An arginine on an exposed strand stands out in this site on an archaeal HxlR-family transcriptional regulator: it offers a binder both a surface to pack against and a backbone to hydrogen bond with. Valines and acidic residues lie along the same strands, with helices beside them.

Target sequence: MDEQLPVWCNGEEWCSVTSTATLIGKKWHPVVIERLLSSGPMGFSELQDAVDGISSKVLSDTLKDMEDKTLVDREVISDRPVRVRYSLTDRGADLRPVIEAMDEWGTQHLRPAQDEEESLA

Starting nanobody (VHH) sequence: ELQLVESGGGLVQAGGSLTVSCAASGFTFSTSLMGWSRQAPGKERELVAAISSLGSTYYADTVKGRFTISRDNAKNTLYLQMNSLKPEDTAMYYCAKIEYDDDGGIIYWGQGTQVTVSG

All structures and binding effects here are computed, and none has been measured. Residues are numbered sequentially along each chain, not by antibody convention.

The starting design is the first running best. Its I98 makes a backbone hydrogen bond to that arginine, target R74, while its L33, L47 and A50 cover target V76, V82 and V84.

## Trial 1: Y58W+D102S

Binder Y58, in CDR2, lies along target V76 to D79 and hydrogen bonds to D79. Binder D102, in CDR3, rests on target F44 and hydrogen bonds to S45. Following Y58W+D102S, how does the binder compare with the running best?

It is predicted to bind worse, and no reliable pose emerges. Losing the tyrosine hydroxyl may cost the bonds to D79, though either edit could be responsible.

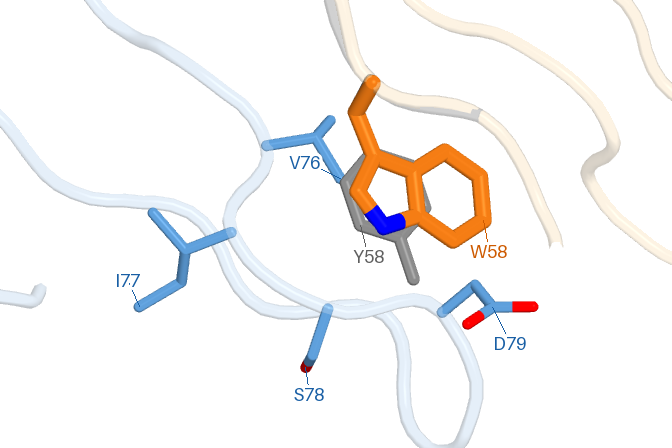
Y58W beside target V76 to D79, with the old side chain gray, the new one orange and target residues blue. The close-ups each come from a single predicted structure, whose polar contacts are dashed; the text goes by what most predictions agree on, which may be fewer bonds.

## Trial 2: Y58N+E99L

Y58N+E99L shortens the same tyrosine and replaces binder E99, which grazes target R74. Is this a tighter or a looser binder than the running best?

Looser, by prediction, and its placement is uncertain. Both Y58 replacements fit a need for tyrosine's ring and hydroxyl together, but neither is tested alone.

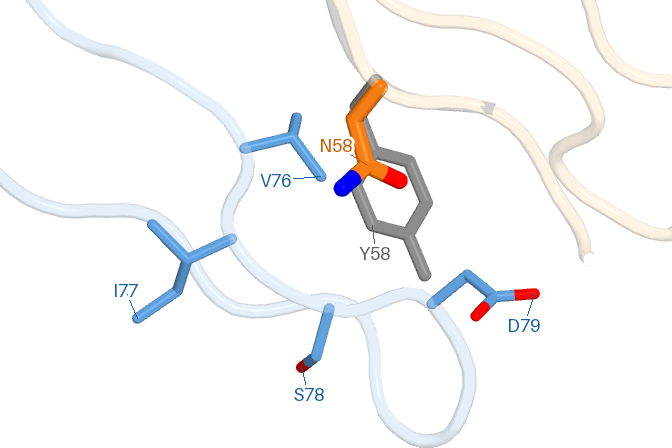
Y58N beside target V76, I77, S78 and D79.

## Trial 3: S53G+S56G

In CDR2, binder S53 hydrogen bonds to target D73, and binder S56 to target E75. What does S53G+S56G do to affinity?

It lowers predicted affinity relative to the running best, leaving the new contacts unknown. Glycines offer no hydroxyls to these acids and may also loosen the loop.

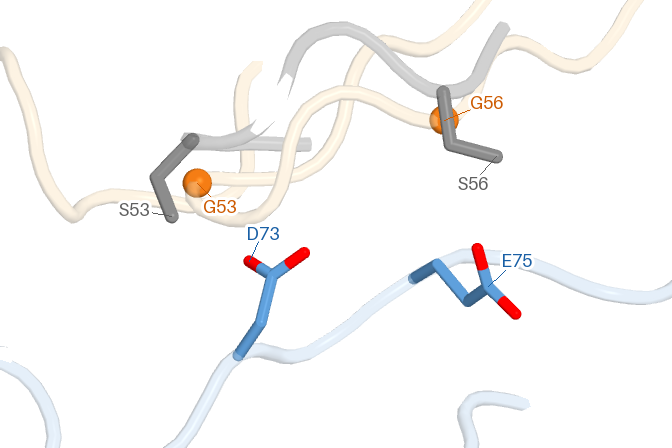
S53G+S56G near target D73 and E75.

## Trial 4: S53Y+D102V

S53Y+D102V replaces the binder's hydrogen-bond partners for target D73 and S45. Should it bind worse than the running best?

Yes, worse binding is expected, and the model finds no trustworthy arrangement. Tyrosine may be too large for the serine's place, and valine's side chain cannot hydrogen bond, but the effects are not separable.

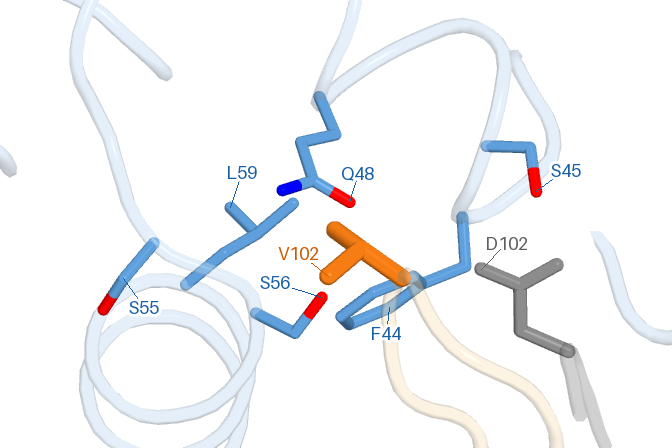
D102V near target F44, S45 and Q48.

## Trial 5: A50L+D102G

Binder A50, in CDR2, sits against target V76, and binder D102 against target F44 and S45. Is A50L+D102G worth making?

Probably not, since binding is predicted to fall below the running best. No dependable structure shows why. Leucine might crowd V76, or glycine might give up useful CDR3 contacts.

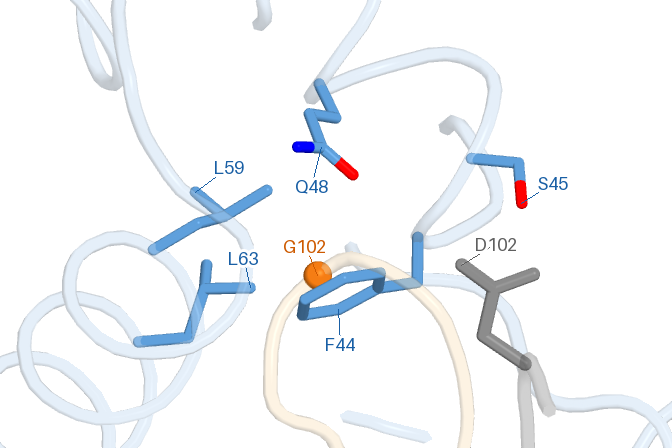
D102G near target F44, S45 and Q48.

## Trial 6: L33Y

Binder L33, in CDR1, nestles among target R74, V76 and V84. After L33Y, how does binding compare with the running best?

It is computed to be worse, with no settled pose. This single edit suggests that the patch suits a compact, branched side chain better than a long, flat ring.

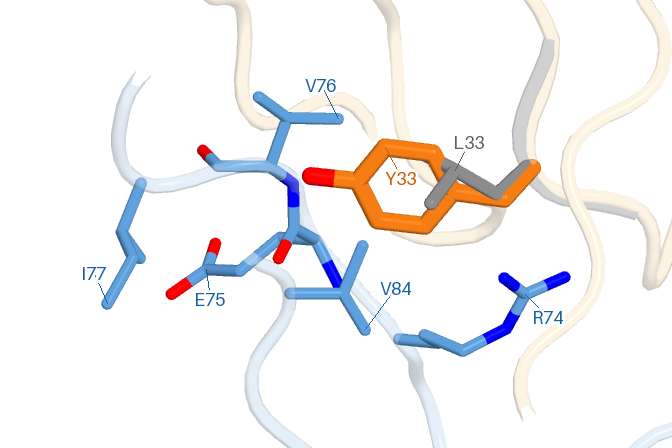
L33Y among target R74, V76 and V84.

## Trial 7: S32K+D101G

Neither binder S32, in CDR1, nor D101, in CDR3, touches the target steadily. Does S32K+D101G bind more tightly or more loosely than the running best?

More tightly, in the prediction, and both edits are carried forward. Binder K32 forms a salt bridge with target D68, and the backbone of binder G101 hydrogen bonds to target Y86. Binder Y100 also gains packing against target S60, L63 and K64. Lysine plausibly complements the helix's acidic end while glycine lets CDR3 settle closer, though neither can take sole credit.

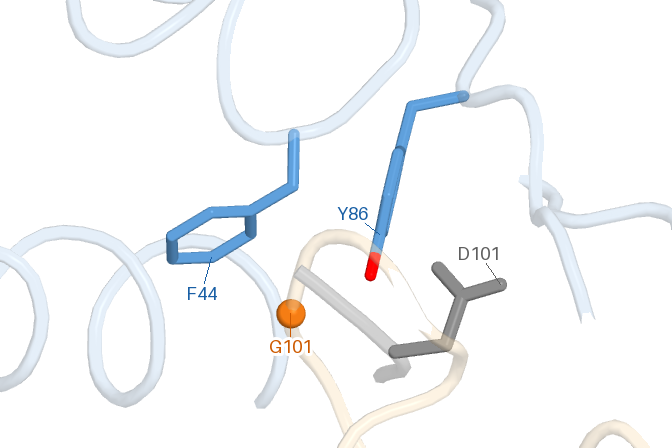
D101G beside target F44 and Y86.

## Trial 8: G104K

Binder G104, in CDR3, only brushes target V82 and V84. What does G104K do to affinity?

It drops predicted affinity far below the new running best. The binder cannot be placed reliably, but the loop may lack room for lysine or need a backbone shape that glycine allows.

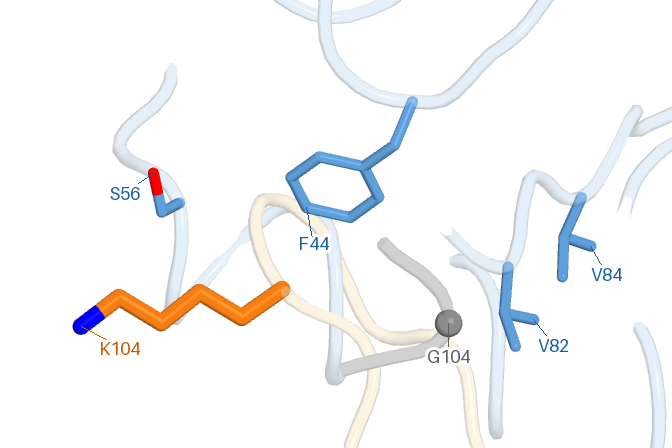
G104K near target F44, V82 and V84.

## Trial 9: D102E+G104K

Binder D102 now hydrogen bonds to the side chain and backbone of target S45, and binder G104 still skims the valines. Should D102E+G104K bind worse than the running best?

Yes, far worse by prediction, with no clear pose. G104K alone fares similarly, so this says little about glutamate.

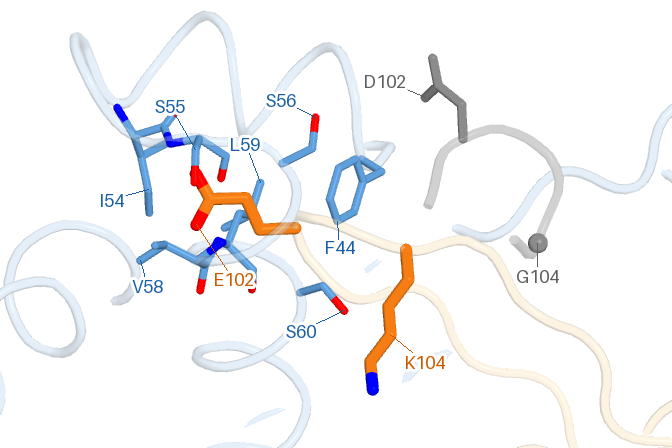
D102E+G104K near target F44, S56 and L59.

## Trial 10: L54A+D102E

Binder L54, in CDR2, leans on target D73, while binder D102 holds target S45. Is L54A+D102E worth it?

Probably, yes. A gain over the running best is predicted, and both edits are kept. A54 and E102 make only faint contact, and binder Y100 loses its packing on target Y86. However, binder D103 now meets target R83, and binder G104 forms a backbone-to-backbone hydrogen bond with target V82. The gain may come from this CDR3 adjustment, or from removing a greasy side chain beside an acid.

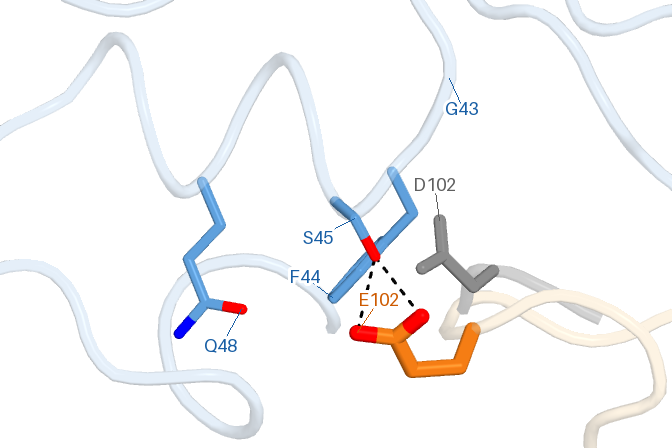
D102E beside target F44, S45 and Q48.

## Trial 11: T31L

Binder T31, in CDR1, just reaches target E67, D68 and T70. Following T31L, how does the binder compare with the running best?

It is predicted to bind better and becomes the running best. L31 packs against target D68 and T70. Binder K32 adds a salt bridge to target E67, although it also nears the like charge of target K64. Leucine's longer reach probably fills a gap at the edge of the site and may help position the lysine.

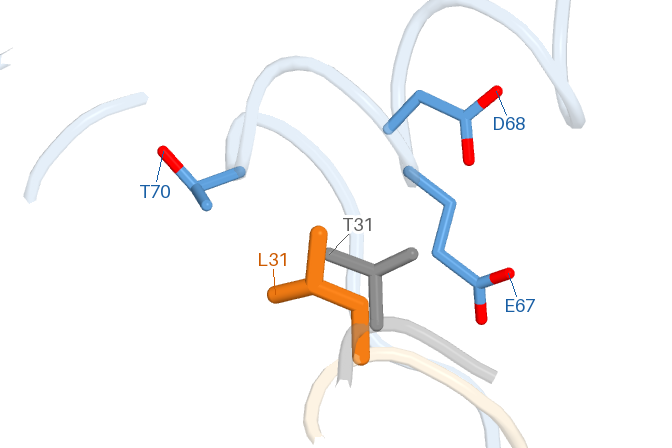
T31L beside target E67, D68 and T70.

## Trial 12: L33Y+E99R

Binder L33 contacts target R74, E75, V76 and V84, and the backbone of binder E99 now bonds to R74. Is L33Y+E99R tighter or looser than the running best?

Far looser, as modelled, and without a credible pose. L33Y is already unfavorable alone, and an arginine near target R74 may add repulsion.

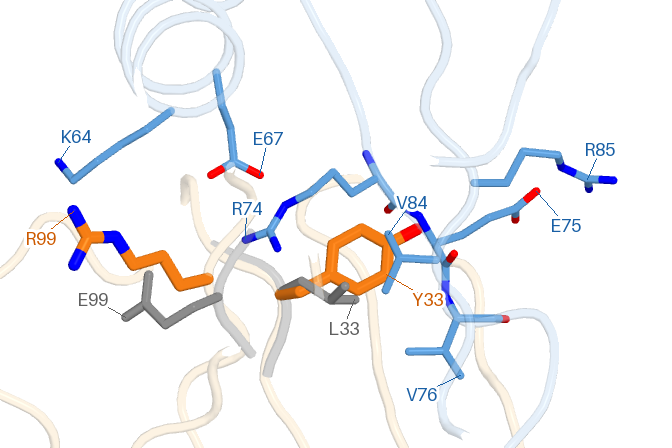
L33Y+E99R near target E67, R74 and V76.

## Trial 13: E102M+G104R

Binder E102 lightly touches target F44 and S45, while binder G104 has no lasting contact in the running best. What does E102M+G104R do to affinity?

It lowers computed affinity sharply, and the contacts are unresolved. The result again fits a need for glycine at 104, although methionine may contribute.

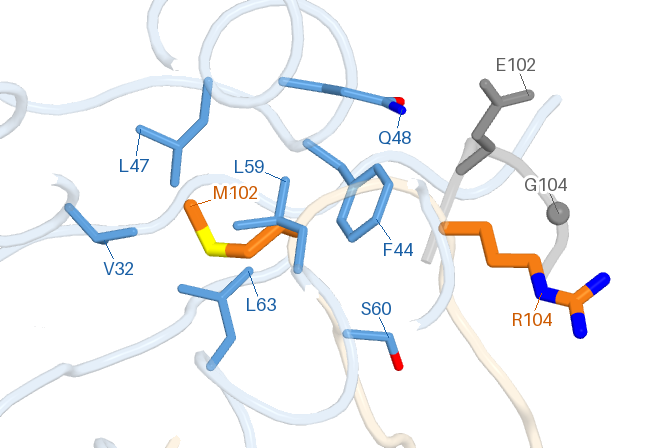
E102M+G104R near target F44, Q48 and L59.

## Trial 14: L33F

L33F puts a ring with no hydroxyl in place of the binder leucine that covers target R74 to V76 and V84. Should it bind worse than the running best?

Yes, it is expected to bind far worse, and its position is left in doubt. Since phenylalanine and tyrosine both lose, the ring's size or shape is a likelier problem than the hydroxyl.

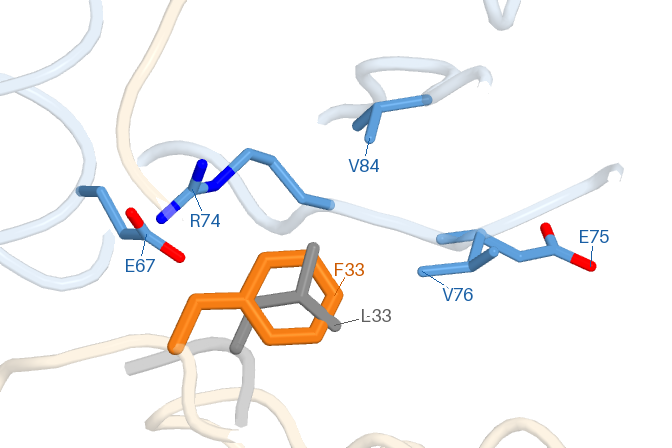
L33F among target R74, E75, V76 and V84.

## Trial 15: D103P

Binder D103, in CDR3, forms a salt bridge with target R83. Is D103P worth trying?

Probably not, as binding is predicted to fall far below the running best. P103 merely grazes target P81 and V82, though binder Y100 regains its packing on target Y86. The lost charge pair is a likely cause, and proline may also constrain the loop.

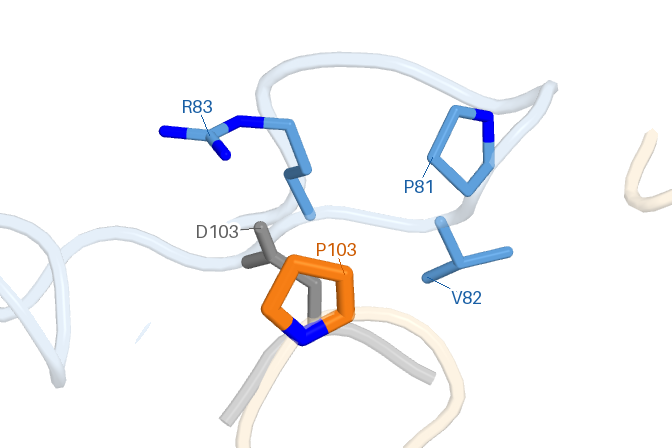
D103P beside target P81, V82 and R83.

## Trial 16: I98L+G104A

Binder I98, in CDR3, bonds through its backbone to target R74, and binder G104 has no regular partner. After I98L+G104A, how does binding compare with the running best?

It is predicted to be far worse. The binder shifts, with L98 against target P112 and A104 just touching target A113, and the salt bridge from binder E46 to target R80 disappears. Even these modest edits may reshape CDR3, though which matters more is unknown.

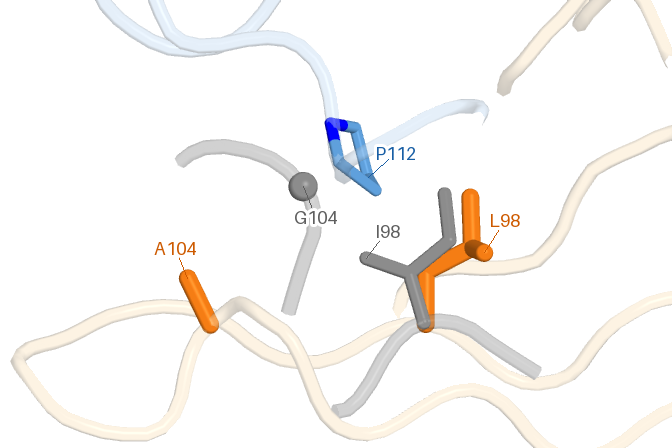
I98L+G104A with target P112.

## Trial 17: E102Y+D103F

Binder E102 skims target F44 and S45, and binder D103 pairs with target R83. Is E102Y+D103F tighter or looser than the running best?

Much looser, by computation, with no convincing pose. As with D103P, the acid facing R83 is gone, and two rings may be hard to accommodate.

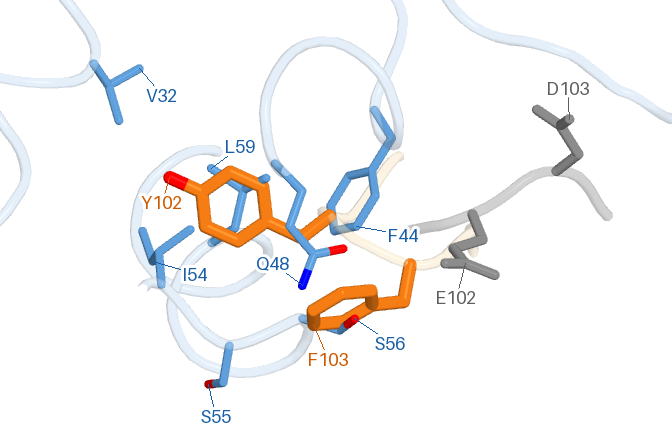
E102Y+D103F near target F44, Q48 and L59.

## Trial 18: E99D+Y100F

Binder E99 makes a backbone bond to target R74. Binder Y100 lies against target S60, L63, K64, E67 and R74, and hydrogen bonds to E67. What does E99D+Y100F do to affinity?

It leaves predicted affinity far below the running best, with no reliable view of the interface. Removing the hydroxyl probably costs the bond to E67, but the shorter acid at 99 could also disturb the loop.

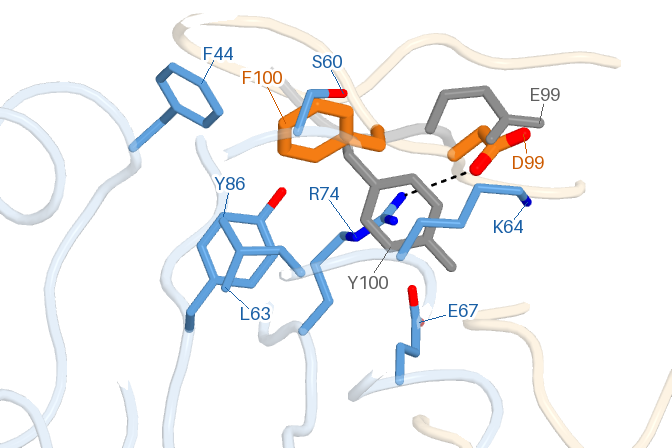
E99D+Y100F near target L63, K64, E67 and R74.

## What does this target want from a binder?

The best design overall comes from trial 11. It carries T31L+S32K+L54A+D101G+D102E and is predicted to bind far better than the start, with a confidently modelled interface.

Final sequence: ELQLVESGGGLVQAGGSLTVSCAASGFTFSLKLMGWSRQAPGKERELVAAISSAGSTYYADTVKGRFTISRDNAKNTLYLQMNSLKPEDTAMYYCAKIEYGEDGGIIYWGQGTQVTVSG

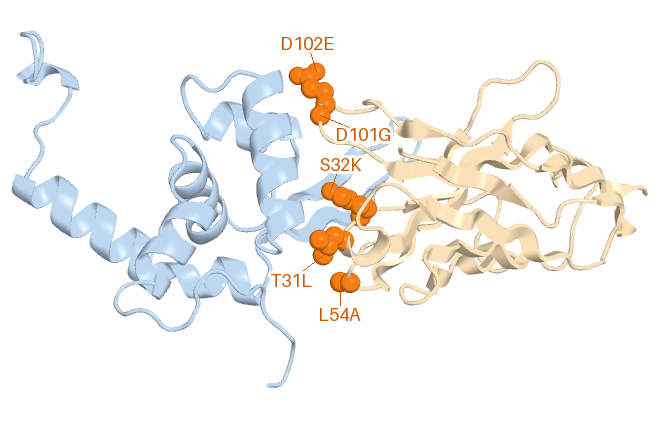
The final complex, with the target pale blue, the binder pale orange and side chains that differ from the start as orange spheres.

On the target's strands, the predictions favor compact hydrophobic side chains over the valines: binder L33 above all, supported by L47 and A50. Hydroxyls serve the nearby acids, with binder S56 facing target E75 and binder Y58 facing target D79. The backbones of binder I98 and E99 hold target R74.

Along the helix, they favor leucine at binder position 31, lysine at 32 opposite target E67 and D68, and tyrosine at 100 for both packing and hydrogen bonding. Binder acids E46 and D103 pair with target R80 and R83, respectively. The support for K32, A54, G101 and E102 comes only from paired edits.

The clearest things to avoid in the binder, each predicted from a single edit, are an aromatic ring at 33, proline at 103 and lysine at 104. Paired edits also caution against replacing Y58 or Y100, stripping the CDR2 serines, or exchanging G104 even for alanine.